The surface this binder covers is one side of a pentapeptide repeat protein from Verrucomicrobiaceae, a fold in which short repeats coil into a stack of strands joined by loops. The patch is mixed: greasy and aromatic side chains sit among polar ones, with acidic and basic groups close by. A binder here has to satisfy both characters. Everything that follows, structures and outcomes alike, is computed from modelled complexes and not measured at the bench.

The target chain reads: MADVPANGSLQTSETFRENWSDRTVGRVEFCGCEFRNCTFERTVFSDCSFEDCLFDTCDLTLAGIVGSSFSSVTFRNCKLHGIAWHKVGFSFDASFLDSQLDYSSFFGMKLNKIRFTGSRLKEVTFVDAVAREADFSRCEFKDTVFLQTDLSRADFTGARNYAIDVRENQVKGAKFDLPEAVSLLSSFGIRIV

The binder is a small protein of 87 residues, and it starts as: GEGEITEVEVEVSEEIVKEVMDGEDDEERKKRFAIQTDKGDYLVLVVRDKDDKNKINVKLFNDDGRKLKKKLVEADGKPITVTFYVN

The two are predicted to dock like this:
């Protein structure tokens, strides 16, 4: 069982291959760090700062991120189930590439130009969010909610199983491809057979 | 316990009703806030209805941001109280 970084410490340019499941990591600054094949199930990152970090092939299922900030962070090939992203602190600048975000929330967040490229989004909520120019290309959706969300110029090419009510969300300039885009007509009560 | 019904009462103040109803654009026509109860914490989104300008949608979510319930109510300038029944 590996020790977590000390509270209040600064970790610079480190590569972590750790299992911090069920542990709390408090007030740690991570700068230029890589997390590779880490297991962070139910890890609580409390008031941490991540700057220029890469999470590659990590499991963050049910991780807590309360008060933590993210700047130029990439999650690649990660399992990120059940995370309430709206509980971040002062800044959120992250990309999710080929990752699984099932049961996560982006309630009320500013997510302009965020990338979810190739990710699985099952039962995710985007409510009262601003996601202009967001990249949802090749995403696999299932029961994900978009409500009162600005998706102007967002990219849904190659995405499947999205359900977007165009009367409840802003979709001006967003990209959709056929045949999946036909689902948008359901916004008007039309039955497509 | 399966099927336990929790009653959640949401109060929307006169000020919020007025701000949402008087809003000039989509951002001004909605407000969000949190409520804390002895049965749990919830997030609330209040939005002026797109189809009926005299009505407000009150939407309730649990603390993790997942939608629970909604109600469409008449907005006559008075405070609004909405009761939700959730599992």
């Amino acid at each position: 069982m590996a020790d977590v970084p000390a509270n209040g410490s600064l970790q610079t340019s480190e590569t972590f291959r750790e299992n911090w499941s069920d542990r709390t990591v408090g007030r740690v600054e991570f700068c230029g760090c890589e997390f590779r094949n880490c297991t962070f199930e139910r890890t609580v990152f409390s008031d941490c700062s991540f700057e220029d970090c890469l999470f590659d092939t990590c499991d963050l299922t049910l991780a807590g991120i309360v008060g933590s900030s993210f700047s130029s962070v990439t999650f690649r090939n990660c399992k990120l189930h059940g995370i309430a992203w709206h509980k971040v602190g002062f800044s959120f600048d992250a990309s999710f590439l080929d990752s699984q975000l099932d049961y996560s929330s982006f309630f009320g967040m500013k997510l302009n130009k965020i990338r979810f490229t190739g990710s699985r989004l099952k039962e995710v909520t985007f409510v009262d969010a601003v996601a202009r120019e967001a990249d949802f290309s090749r995403c696999e959706f299932k029961d994900t909610v978009f409500l009162q969300t600005d998706l102007s110029r967002a990219d849904f090419t190659g995405a499947r199983n999205y359900a977007i009510d165009v009367r409840e969300n802003q979709v001006k300039g967003a990209k959709f491809d056929l045949p999946e885009a036909v689902s948008l007509l359901s916004s008007f009560g039309i039955r497509i057979v | 316990g399966e099927g336990e019904i929790t009653e959640v009462e949401v109060e929307v103040s006169e000020e919020i009703v007025k701000e949402v109803m008087d809003g000039e654009d989509d951002e001004e026509r909605k407000k969000r806030f949190a409520i804390q109860t002895d049965k749990g914490d919830y997030l609330v989104l209040v939005v002026r209805d797109k189809d009926d300008k005299n009505k407000i949608n009150v939407k309730l979510f649990n603390d993790d941001g997942r939608k629970l319930k909604k109600k469409l109510v008449e907005a006559d300038g008075k405070p609004i109280t909405v009761t939700f029944y959730v599992n």

We begin with L43M, a mutation in the binder's third strand. The mutant is predicted to bind worse than the starting design, which stays in place. Both side chains are greasy, and methionine is the more flexible. Neither model places the binder reliably on the target, so no contact can explain the result.

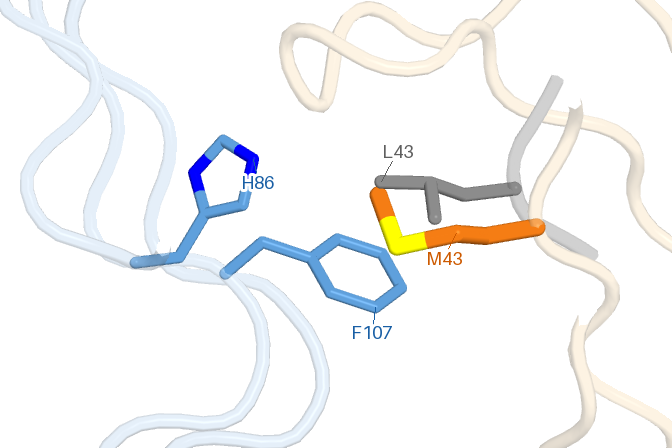
Close-up of L43M, with the old side chain in gray, the new one in orange and the target's His86 and Phe107 in blue. The close-ups each come from a single predicted structure, whose polar contacts are dashed; the text follows the consensus of the predictions, so the two can differ.

Next comes D63E, in a binder loop. This mutation is predicted to be harmful, and Asp63 stays. The negative charge is kept while the side chain grows by one carbon, so length may matter here. That is only a guess, since neither complex has a trustworthy pose.

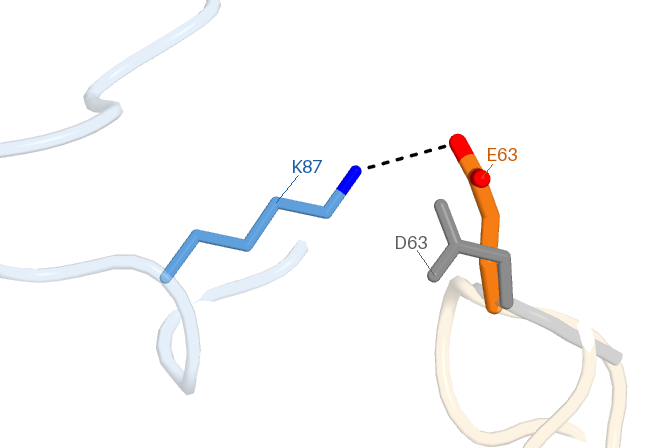
Close-up of D63E, with the target's Lys87 drawn.

The third mutant is R32N/D51Q/F61Q, touching strand 2, a loop and strand 4. Predicted affinity decreases, and the starting design is kept. The mutations remove a positive charge, a negative charge and an aromatic ring together. Without a reliable pose before or after, we can't say which loss counts.

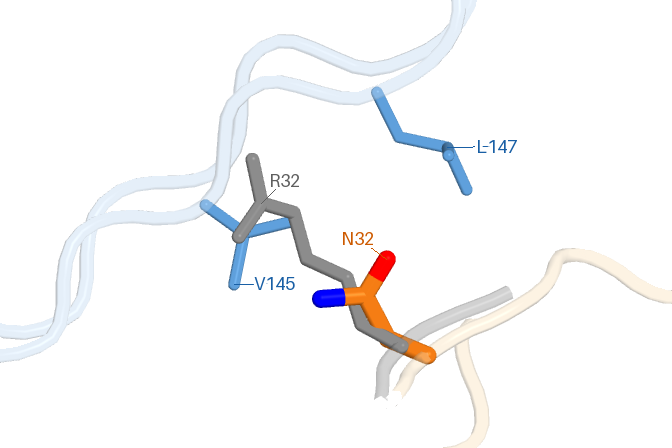
Close-up of R32N from the triple mutant, with the old binder laid onto the new pose and the target's Val145 and Leu147 drawn.

Now D26F, in a loop near the start of strand 2. The mutation is predicted to boost binding by a large margin, and this mutant becomes the best design so far. The starting model offered no dependable contacts for Asp26. Phe26 now lies against the target's Gln148, Thr149, Asp150, Asn169 and Gln170. A likely reason is that a broad aromatic ring covers more of this surface than a small charged group can.

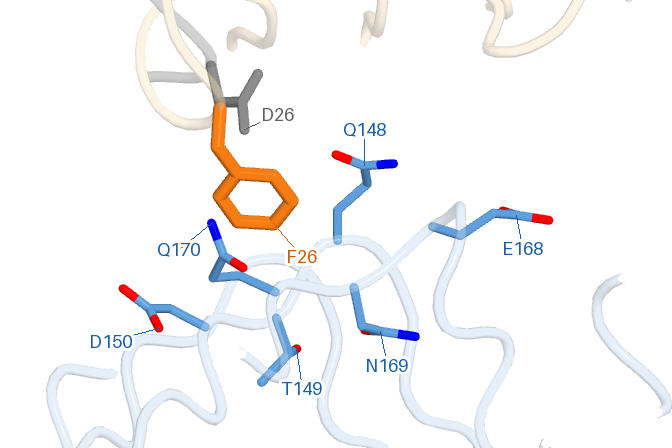
Close-up of D26F, with the target's Gln148, Thr149, Asp150, Glu168, Asn169 and Gln170 drawn.

K59Y follows, in strand 4. The mutant is predicted to bind much better and is carried forward. Lys59 rested on the target's Leu147 and made a salt bridge with its Glu168. Tyr59 gives up the salt bridge but keeps Leu147, where the binder's Leu45 now joins it, while Lys30 reaches Gln148. An aromatic ring probably suits greasy Leu147 better than a lysine chain does.

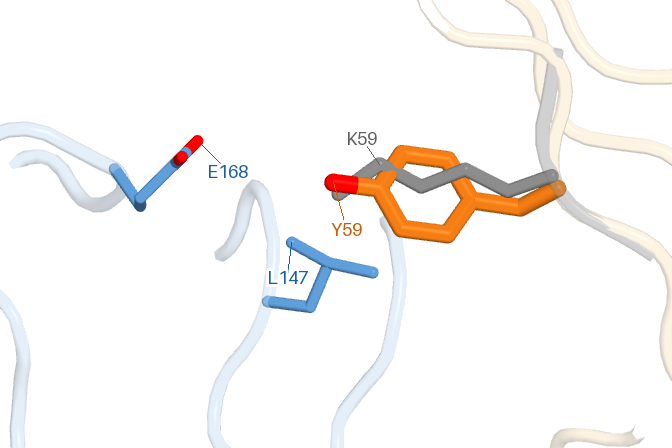
Close-up of K59Y, with the target's Leu147 and Glu168 drawn.

K50R is a loop mutation that swaps one positive charge for another. It is predicted to be harmless, leaving affinity about where it was, and Lys50 stays for now. Both side chains touch the target's Arg167 and Glu168 and pair with Glu168. Arg50 also brings its charge close to Arg167, and Leu45 loses its contact with Leu147. The retained salt bridge may be why so little changes.

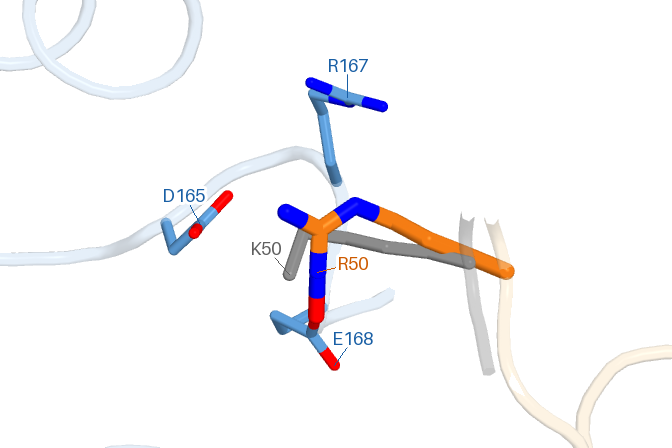
Close-up of K50R, with the target's Asp165, Arg167 and Glu168 drawn.

Then G65L, in the loop after strand 4. Predicted affinity decreases sharply, so Gly65 remains. In the best design so far, the backbone of Gly65 hydrogen-bonds to the target's Thr125. With leucine, the model no longer settles on a dependable pose. The added bulk may not fit where glycine had no side chain at all.

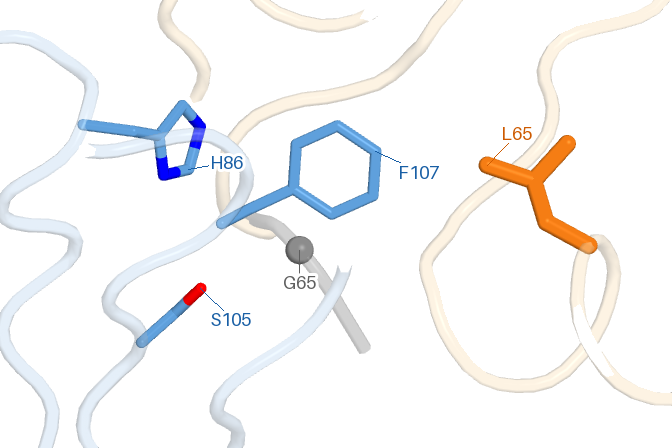
Close-up of G65L, with the mutant laid onto the earlier design's pose and the target's His86, Ser105 and Phe107 drawn.

The triple mutant E27L/R32W/D64N changes two loops and strand 2. It is predicted to bind far worse and is set aside. Leu27 makes no steady contact where Glu27 had sat near the target's acidic Asp128 and Asp150. Trp32 still touches Phe107 and hydrogen-bonds to Asp128, but Arg32's contacts with Gly108 and its salt bridge to Asp128 are gone. Asn64 replaces a salt bridge to Lys87 with a hydrogen bond. Lost charge pairing could contribute, though the three mutations can't be separated.

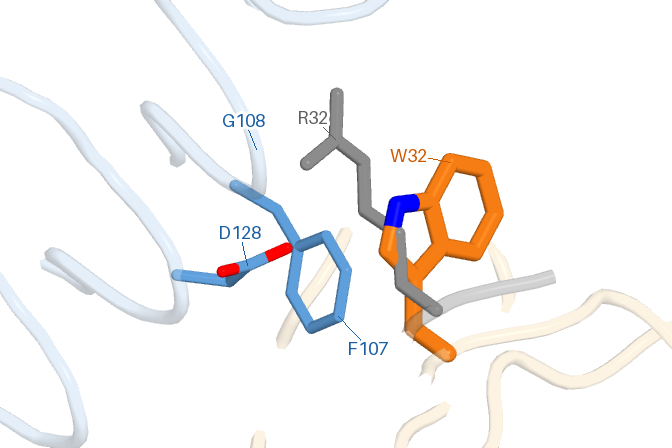
Close-up of R32W from the triple mutant, with the target's Phe107, Gly108 and Asp128 drawn.

F61Y, in strand 4, adds a hydroxyl to an aromatic ring. Its predicted effect on binding is close to nil, and Phe61 is kept. Either ring packs against the target's Phe107 and Val127, which fits the flat result. A few contacts elsewhere drop out of the model, including backbone hydrogen bonds from Asp64 and Gly65, without a clear cost.

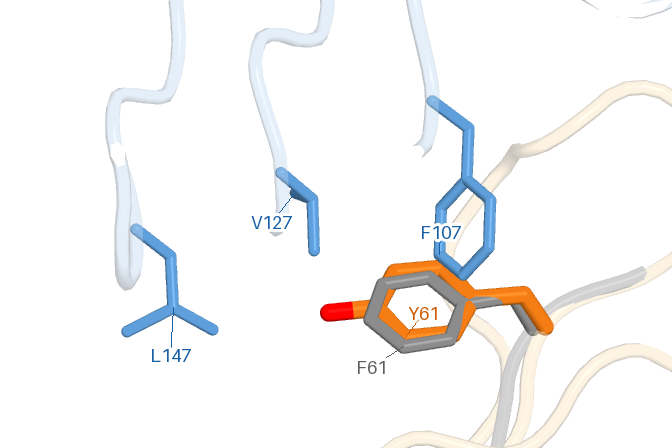
Close-up of F61Y, with the target's Phe107, Val127 and Leu147 drawn.

The mutant R32N/K50R/D64A comes next. It is predicted to bind better and becomes the best design so far. Asn32 still packs on Phe107 and exchanges a salt bridge with Asp128 for a hydrogen bond. Arg50 keeps its salt bridge with Glu168. Ala64 loses the one with Lys87, while its backbone still bonds to Ser105. So the contacts alone, fewer overall, don't explain the gain. K50R made little difference by itself, which points toward R32N, D64A or the combination.

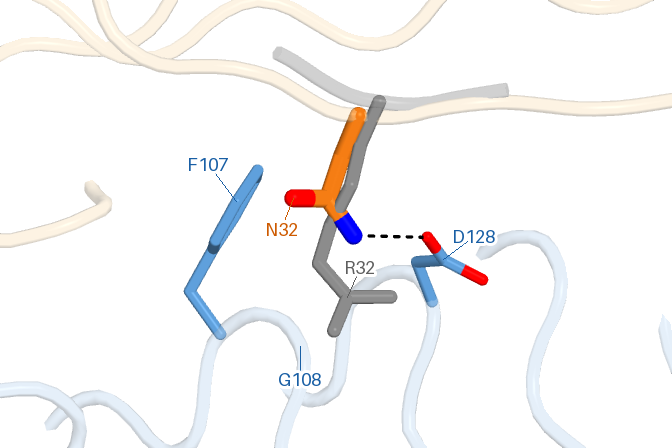
Close-up of R32N from the triple mutant, with the target's Phe107, Gly108 and Asp128 drawn.

E27S removes a loop charge. The mutation is predicted to be harmless but no improvement, so Glu27 stays. Glu27 sits near Asp128 and Asp150, all of them negative, and Ser27 makes no steady contact. Relieving that repulsion might have been expected to help; perhaps it is too weak to matter here.

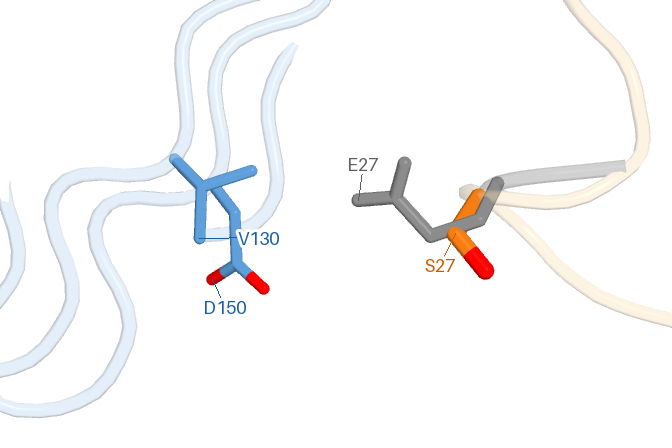
Close-up of E27S, with the target's Val130 and Asp150 drawn.

Two positions along the same loop is D25S. Predicted affinity barely moves, and Asp25 is retained. Neither aspartate nor serine makes a steady contact with the target, so a near-neutral result is what the model would lead us to expect.

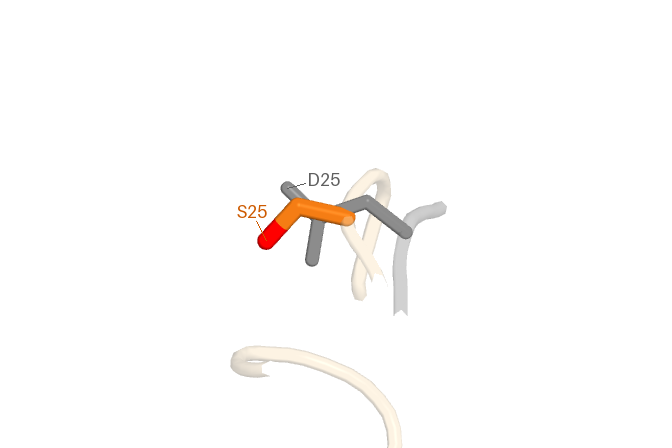
Close-up of D25S, where no target residue is close enough to be drawn.

V47P puts a proline into strand 3. The mutant is predicted to bind far worse, and Val47 stays. Val47 packs on the target's Gln148; Pro47 has no steady contact, and the whole pose shifts. Asn32 loses Phe107, while Ala34, Tyr42 and Val44 move onto it. Proline lacks the backbone NH that strands use for pairing, so a disturbed strand is a plausible cause.

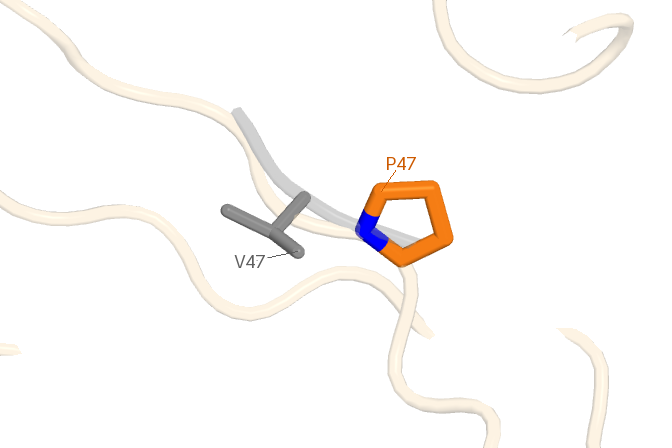
Close-up of V47P, with the old binder laid onto the new pose and no target residue close enough to be drawn.

F26D/D63K/R66K changes three loop positions, returning residue 26 to its original aspartate. It is predicted to diminish binding severely, and the best design so far is unchanged. Asp26 loses all five of Phe26's contacts. Lys63 keeps the backbone bond to His86 but not the salt bridge to Lys87, which now faces another positive charge. Lys66 loses Arg66's packing on Tyr103 and its salt bridge with Glu123. Any of these losses might hurt, and this mutant can't apportion the blame.

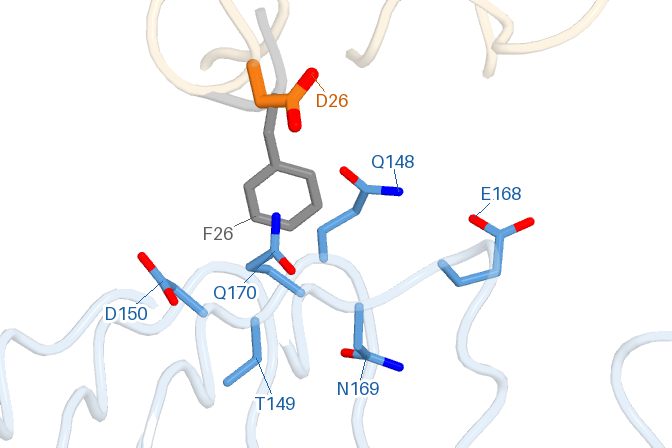
Close-up of F26D from the triple mutant, with the target's Gln148, Thr149, Asp150, Glu168, Asn169 and Gln170 drawn.

D63L tests that loop position alone. The mutation is predicted to be very harmful, and Asp63 is kept. Asp63's backbone bond to His86 and its salt bridge with Lys87 both disappear, leaving Leu63 with only faint contact to either residue. A greasy side chain can't replace the negative charge opposite Lys87, which is probably part of the cost.

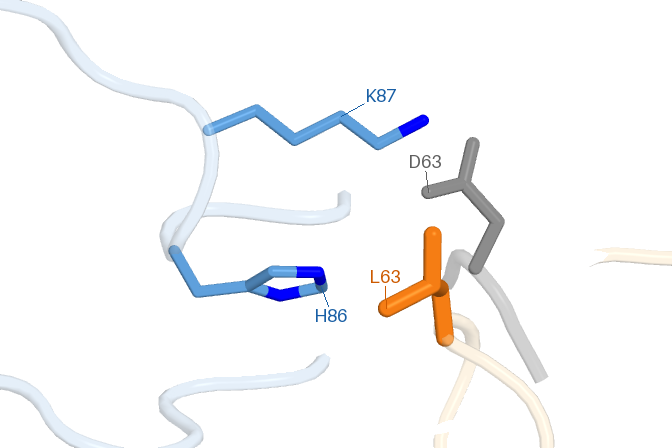
Close-up of D63L, with the target's His86 and Lys87 drawn.

Last is K30R, in strand 2. The mutant is predicted to bind worse, so Lys30 stays. Yet Arg30 keeps the salt bridge with Asp128 and the packing on Gln148, and even adds a hydrogen bond to Gln148's backbone. The listed contacts don't account for the drop. Equal charge evidently doesn't make the two side chains interchangeable in this prediction.

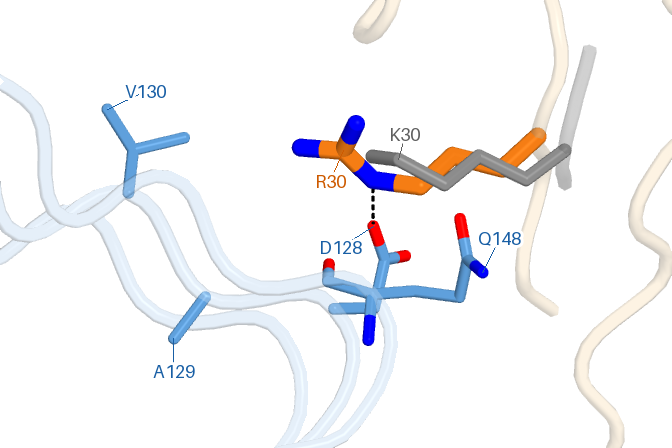
Close-up of K30R, with the target's Asp128, Ala129, Val130 and Gln148 drawn.

The overall best is therefore the starting design with D26F, K59Y and R32N/K50R/D64A. It is predicted to bind far better than the start, now with a confident modelled interface. Its sequence is: GEGEITEVEVEVSEEIVKEVMDGEDFEERKKNFAIQTDKGDYLVLVVRDRDDKNKINVYLFNDAGRKLKKKLVEADGKPITVTFYVN

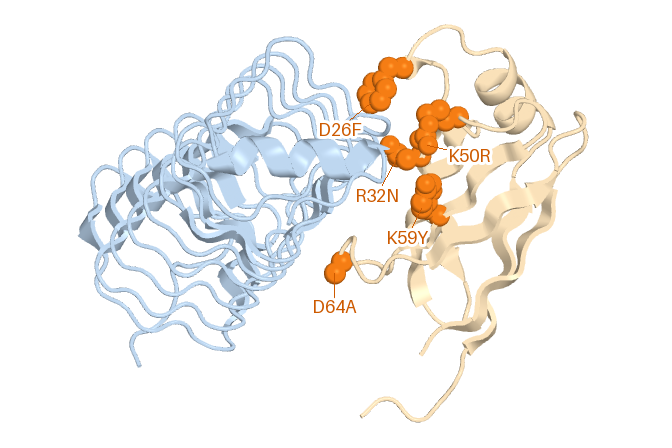
The whole final complex, with the target in pale blue, the binder in pale orange and the side chains that differ from the start as orange spheres.

So what does this target want? The predictions favor an aromatic side chain at binder position 26, spread over Gln148 to Asp150 and Asn169 to Gln170, and another at 59 against Leu147. Position 61 takes phenylalanine or tyrosine beside Phe107 and Val127. Leu43 and Leu45 add greasy contacts, and methionine at 43 looked worse, though before any reliable pose existed.

Around this core, charge needs care. Position 63 favors aspartate facing Lys87; glutamate, tested early, and leucine both did worse. Position 30 favors lysine over arginine near Asp128, while position 50 accepts either near Glu168. Arg66 pairs with Glu123, but its replacement was tried only in company. Asn32 and Ala64 belong to a favorable combination, with their separate shares unknown.

What to avoid is bulk at Gly65 and proline at Val47. Positions 25 and 27 tolerate serine, so they offer little to gain from that change. Whether any of this holds in a real binding experiment remains open.